The target was a DRTGG domain-containing protein from a Clostridiales bacterium.

Target sequence: MRTVSEIIEAMNLNVLTEVYRPDAEVKKGYAGDMLSHVMAHLESSECWFTILNSINVIAVASLNECPLVILTEGVVLQDPVVEKAKDEEICVCNTDMDTYTACAVLNGIMETMEA

Starting antibody Fv, numbered sequentially along each chain: VH: EVQLVESGGGLIQPGGSLRLSCAASGLTFSSSVFSWVRQAPGKGLEWVSVINRSGRGWYADSVKGRFTISRDNSKNTLYLQMNSLRAEDTAVYYCARHESYGLSWGQGTLVTVSS VL: DIQMTQSPSSLSASVGDRVTITCQASQDTNDSLNWYQQKPGKAPKLLIYDTSSLYTGVPSRFSGSGSGTDFTFTISSLQPEDIATYYCQQLYEVALTFGQGTRLEIK

Predicted structure:
Amino acid sequence: MRTVSEIIEAMNLNVLTEVYRPDAEVKKGYAGDMLSHVMAHLESSECWFTILNSINVIAVASLNECPLVILTEGVVLQDPVVEKAKDEEICVCNTDMDTYTACAVLNGIMETMEA
Amino acid sequence: EVQLVESGGGLIQPGGSLRLSCAASGLTFSSSVFSWVRQAPGKGLEWVSVINRSGRGWYADSVKGRFTISRDNSKNTLYLQMNSLRAEDTAVYYCARHESYGLSWGQGTLVTVSS
Amino acid sequence: DIQMTQSPSSLSASVGDRVTITCQASQDTNDSLNWYQQKPGKAPKLLIYDTSSLYTGVPSRFSGSGSGTDFTFTISSLQPEDIATYYCQQLYEVALTFGQGTRLEIK
């Protein structure tokens, strides 16, 4: 279990919005690009890996109280999406890693940091 | 087996108030996201509201400020408080649980708003 | 909100006919598009999810296709029990909007 700020640092993530809840705890990751599946299953203790960059990502993250969204494959946000994330206080980062690699790196960090 | 059973519908005058209940079983209630969806007689389906795991609600514009979605996790029960009812609120009201594949539905309860 | 426009609004066909219903979204849905069957007095029943995936227990005569904003629902050989109203639904937004419905009758 690691905080949002620890994960951002350990994975060298680029912050696209803001770190609103640096001490929020993350127990594992959830990877998915089908919003109906994410809406049904994403837990508030999970960070969310996705290649989606639409305003609906922010809405789903807010609905599920997601502490950290990680966009993979270098995906970026357009300005209206950034503004919505500010309104909803959703932390969105990105990484150039693909989704499989990013998930594997997080899992390695979680196992190393938890004894 | 997941079961959702709505109750509390009936006849009410315009301007009145009514509270709908949805009793849920066969699921982990506290980890579920729920919606209310309504259908006016002879008309299509209209989403009304969604509630997240912590009890925060989102609403369709047509009901915002008049309806309040809530949940009691100790009773496995979802509620819809409807105030300032109007004739156009006449509908069958369904509660629904968000699943990976979409919504799983109850059988509905009829609300009639008429002088 | 994503607006869903369904065509036709009503349809009459004979047993054994191929039936096609279309649904158009006002914006990209990322293929998060479901099809429901609703019989009078009953809750909607899921047939197709994620554009083309057949829900468990649904007969194979039902199918879905499409991408982006344009989607098609097909009954390959209409049966008498298929009399119902059919709805598409997008699940790409939290505000889950539905098409206005297609009422299907048997001649």

All structures and changes in binding described here were predicted, not measured.

The first mutant combined heavy R56N with light N30M, D31V and D50M, and came out far behind the starting reference in the prediction. Heavy Arg56 had bonded to target Ser62 and Glu88, light Asn30 to the target Asp33 backbone, and light Asp50 to target His37. The mutant could not be placed reliably, but replacing these polar partners was a plausible cost.

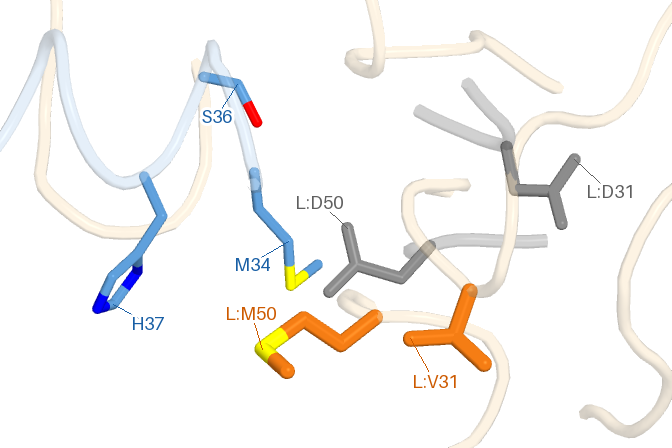
Light D50M and D31V near target Met34, Ser36 and His37, with old side chains gray, new ones orange and target residues blue. Dashes in these pictures mark polar contacts in a single prediction; a bond that most other predictions lack is treated as absent in the text.

Heavy E99D was expected to reduce affinity. Both glutamate and the shorter aspartate only grazed target Ser36 and Ala40 from CDR-H3, so the contacts did not explain the result.

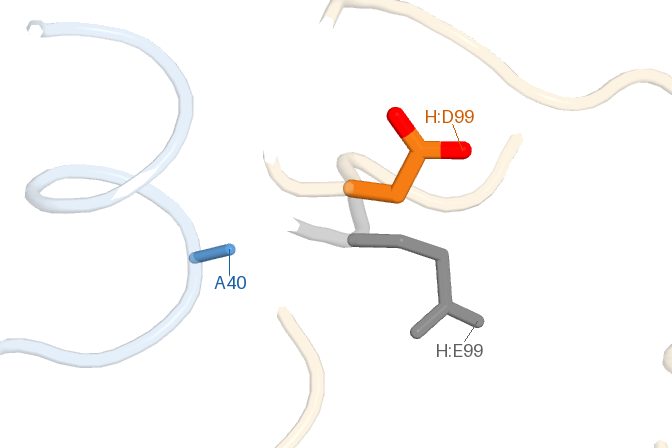
Heavy E99D beside target Ala40.

Heavy V50F, R53K, S54A and R56W together were expected to reduce affinity sharply. In the reference, these CDR-H2 residues respectively met target Leu63, the Ala40 and Leu42 backbone, Glu65, and Ser62 and Glu88. No dependable pose emerged; two large rings may have crowded the loop while polar bonds were lost.

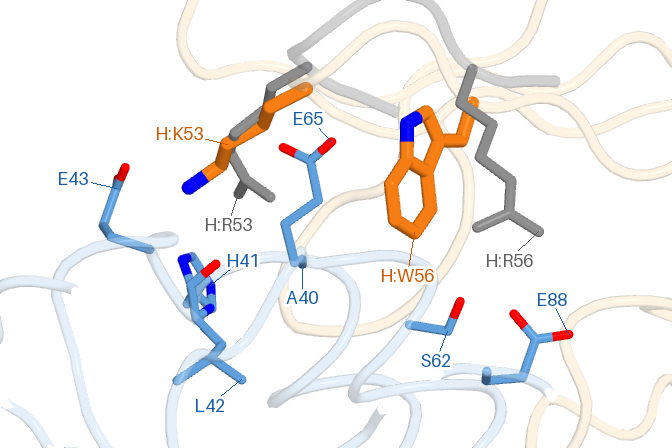
Heavy R53K and R56W laid onto the earlier pose, with target Ala40, Leu42, Ser62 and Glu88.

Light L91F fell far behind in the prediction. The CDR-L3 leucine had rested against target Ser36. The mutant's placement was uncertain, though a rigid ring may have fitted poorly there.

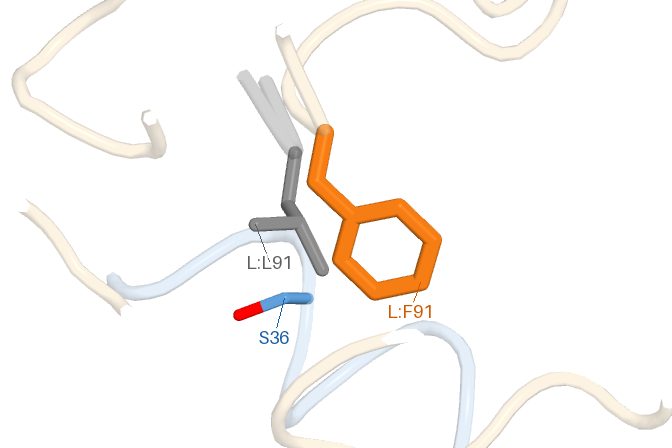
Light L91F beside target Ser36.

With heavy N52V, affinity was expected to fall. The asparagine had both lain against target Leu63 and hydrogen-bonded to its backbone. Valine's side chain cannot make that bond, a likely cost, although the complex was not modelled with confidence.

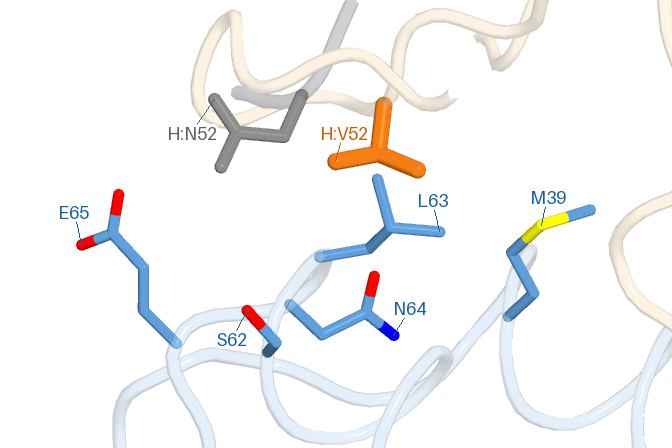
Heavy N52V near target Ser62, Leu63 and Asn64.

Light E93G came out far ahead in the prediction and became the reference. The CDR-L3 glutamate had only brushed target Met39 and Asn56, whereas the glycine backbone hydrogen-bonded to Asn56. Heavy Val33 and His98 gained packing against target Met39, and heavy Asn52 moved its bond from the target's Leu63 backbone to that of Ser62. Heavy Arg53 and Arg56 lost hydrogen bonds to target Ala40 and Ser62, respectively. Removing a little-used charged side chain seemed to let both chains settle differently.

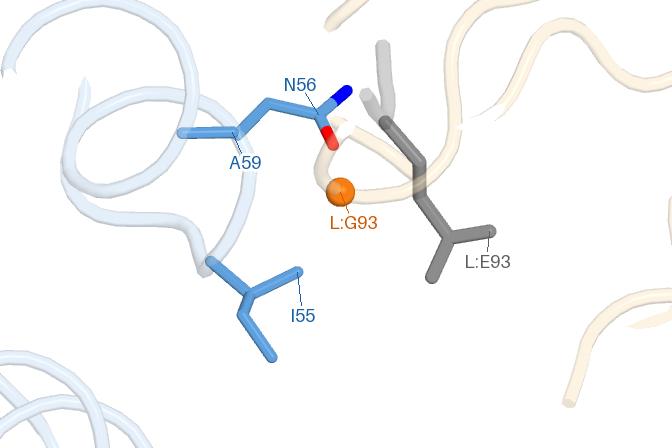
Light E93G with target Ile55, Asn56 and Ala59, the earlier binder laid onto the mutant's pose.

Heavy N52Y, E99W and Y101S with light L91T were expected to reduce affinity greatly. Heavy Asn52 had engaged target Ser62 and Leu63, and light Leu91 by now lay against target Met39 and Asn56. Disturbing either could have mattered, but without a trustworthy pose the cause stayed open.

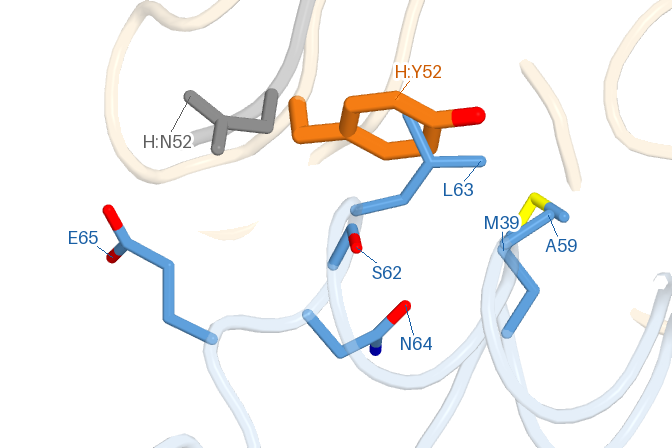
Heavy N52Y laid onto the earlier pose, near target Met39, Ser62 and Leu63.

The mutant carrying heavy V33N and N52H with light N30L and V94A finished far behind in the prediction and had no reliable placement. Heavy Val33 had covered target Met39, and light Val94 target Ala59 and Leu63, so polar or smaller replacements may have weakened hydrophobic packing. Both replaced asparagines had also supplied hydrogen bonds.

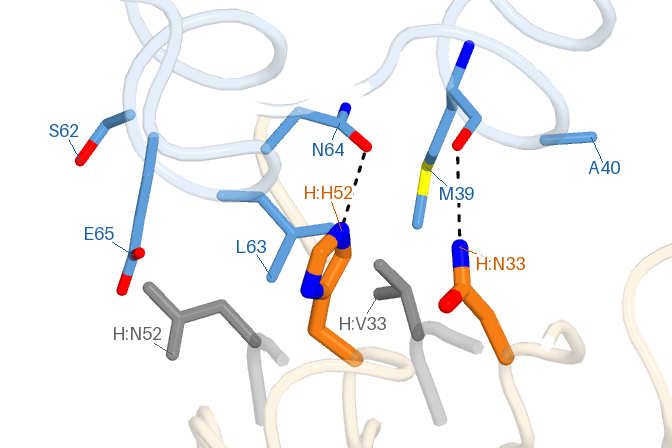
Heavy N52H and V33N near target Met39, Ser62 and Leu63.

Heavy R53K, S54N and S100D, together with the reversal light G93E, were expected to reduce affinity substantially. The pose was unresolved. Restoring the glutamate probably undid the earlier gain, and the hydrogen bonds from heavy Ser54 to target Glu65 and from heavy Ser100 to target His37 and His41 were also at risk.

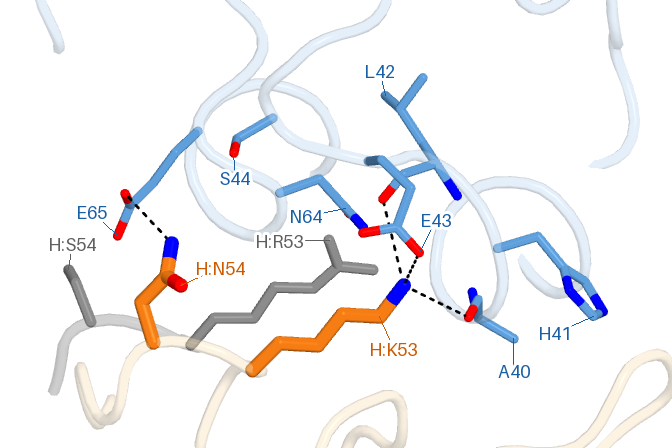
Heavy R53K and S54N near target Leu42, Glu43 and Glu65.

Heavy R53K, S54G, W58Y and E99D were expected to enhance affinity, and all four passed into the reference. Heavy Lys53 kept the bond to the target Leu42 backbone and lost the salt bridge to Glu43, but added bonds to Asn64 and the Leu63 backbone. Heavy Tyr58 still lay against target Leu63 and added a hydrogen bond to Glu88, a good use of a ring with a hydroxyl. Heavy Gly54 gave up the bond to target Glu65, heavy Ser100 lost one to target His37, and heavy Asp99 stayed peripheral. No single substitution could be credited, and E99D alone had been unfavorable earlier.

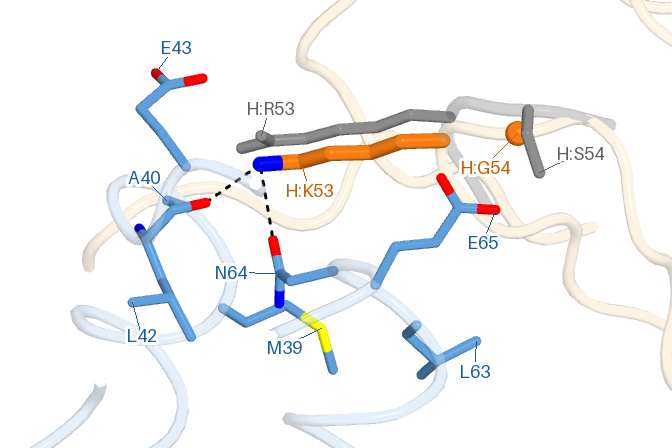
Heavy R53K and S54G near target Leu42, Leu63, Asn64 and Glu65.

Heavy Y58R and G102H with light D31N and L91F came out behind in the prediction. Heavy Arg58 formed a salt bridge with target Glu88, but heavy Arg56 lost its own, and the tyrosine's packing against target Leu63 disappeared. Light Asn31 and Phe91 only skimmed target Asn56, to which their predecessors had bonded. The new charge pair apparently just replaced an existing one while other contacts loosened.

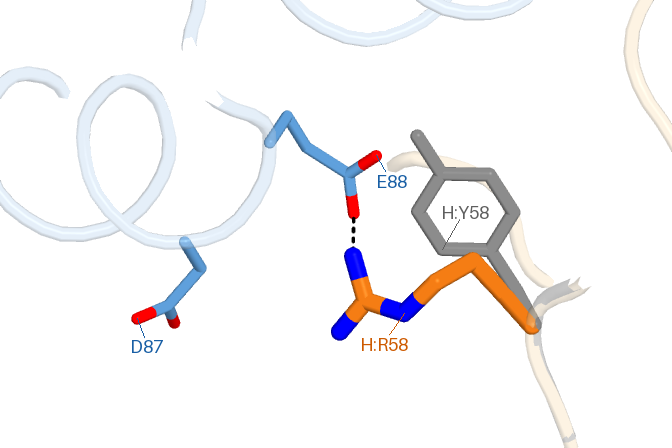
Heavy Y58R with target Asp87 and Glu88, the earlier binder laid onto the mutant's pose.

Light Y49E was expected to reduce affinity. This framework tyrosine had leaned on target Met34, which glutamate hardly reached, and heavy Ser100 lost its backbone bonds to target Ser36 and His37. An aromatic face likely suited the methionine better than a carboxylate did.

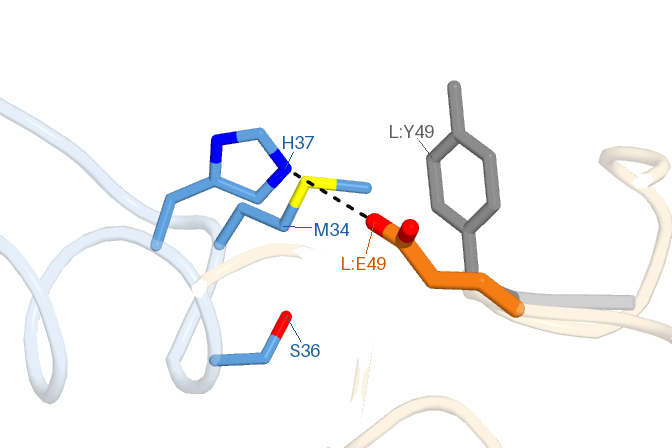
Light Y49E near target Met34, Ser36 and His37.

The prediction put heavy G54D and R56M with light L91A and Y92D far behind, with no credible pose. Methionine could not keep heavy Arg56's salt bridge to target Glu88, and heavy Asp54 may have been repelled by target Glu65. The light substitutions also removed side chains that had covered target Asn56 and Ile55.

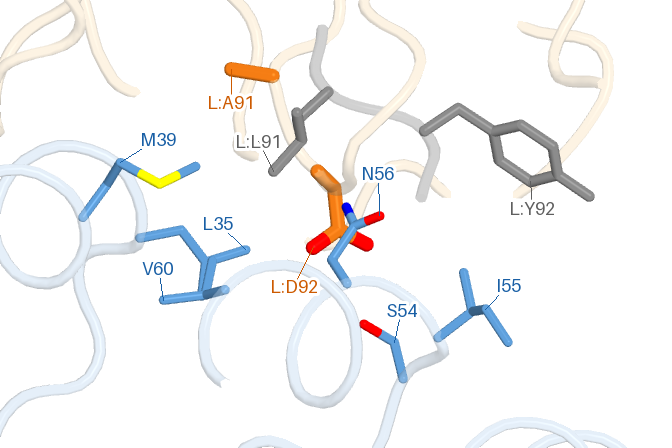
Light L91A and Y92D laid onto the earlier pose, near target Met39, Ile55 and Asn56.

Heavy Y101R with light T29S, N30H and D31N was expected to reduce affinity markedly. In CDR-L1, position 29 lost its backbone bond to target Ser54, and position 31 lost its bond to target Asn56 and most of its contact with Leu35. Heavy Arg101 found no stable partner. Heavy Ser100's backbone bonds and light Tyr49's packing also went, suggesting that this whole side had loosened.

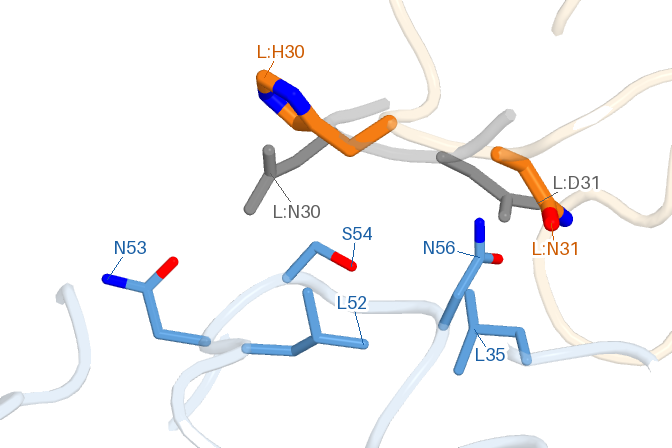
Light N30H and D31N near target Leu35, Ser54 and Asn56.

Heavy S100G with light T29H, N30K and A95E came out ahead in the prediction and became the reference. Heavy Gly100 gave up serine's bond to target His41 and packing against His37, but kept the backbone bonds to Ser36 and His37. The backbone of light His29 bonded to target Asn56 instead of Ser54, light Lys30 settled against target Ser54, and light Glu95 made no lasting contact. Elsewhere, heavy Lys53 gained a salt bridge to target Glu43, heavy Tyr101 a backbone bond to target Ser36, and light Leu91 packing against target Met39. The benefit may have come from a closer overall fit, with no one substitution isolated.

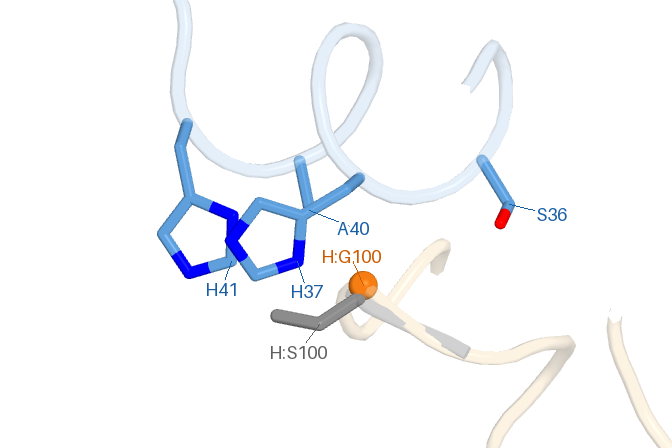
Heavy S100G near target Ser36, His37, Ala40 and His41.

Light D50Y came out about level in the prediction and was not kept. Aspartate and tyrosine both rested against target Met34 from CDR-L2, so the ring appeared to add little.

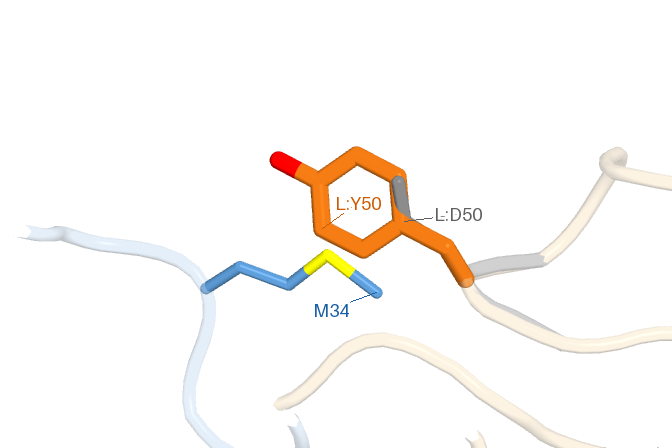
Light D50Y beside target Met34.

The best design carried heavy R53K, S54G, W58Y, E99D and S100G with light T29H, N30K, E93G and A95E. It came out far ahead of the start in the prediction, with a confidently modelled interface.

Final sequence: VH: EVQLVESGGGLIQPGGSLRLSCAASGLTFSSSVFSWVRQAPGKGLEWVSVINKGGRGYYADSVKGRFTISRDNSKNTLYLQMNSLRAEDTAVYYCARHDGYGLSWGQGTLVTVSS VL: DIQMTQSPSSLSASVGDRVTITCQASQDHKDSLNWYQQKPGKAPKLLIYDTSSLYTGVPSRFSGSGSGTDFTFTISSLQPEDIATYYCQQLYGVELTFGQGTRLEIK

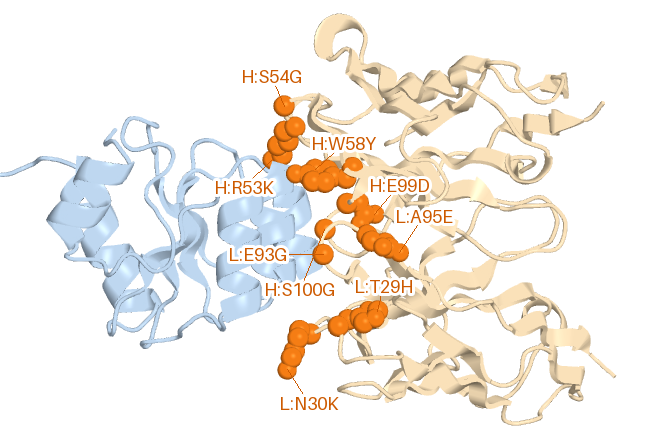
The whole final complex, with the target pale blue, the binder pale orange and side chains that differ from the start as orange spheres.

Overall, the predictions favored nonpolar cover for target Met39, Ile55, Ala59 and Leu63, supplied by heavy Val33, Val50 and Tyr58 and light Leu91, Tyr92 and Val94, plus an aromatic light Tyr49 against target Met34. They favored positive side chains at heavy 53 and 56, facing target Glu43 and Glu88, and a compact hydrogen-bonding asparagine at heavy 52. Target Ser36, His37 and Asn56 were held through the binder's backbone, with glycine at heavy 100 and, most clearly, at light 93.

Tested singly, phenylalanine at light 91, valine at heavy 52 and glutamate at light 49 or 93 were disfavored, as was aspartate at heavy 99, although it was later carried within a favorable group. Replacing heavy Arg56 or light Asp31 always accompanied a predicted loss, but that evidence came only from combined substitutions.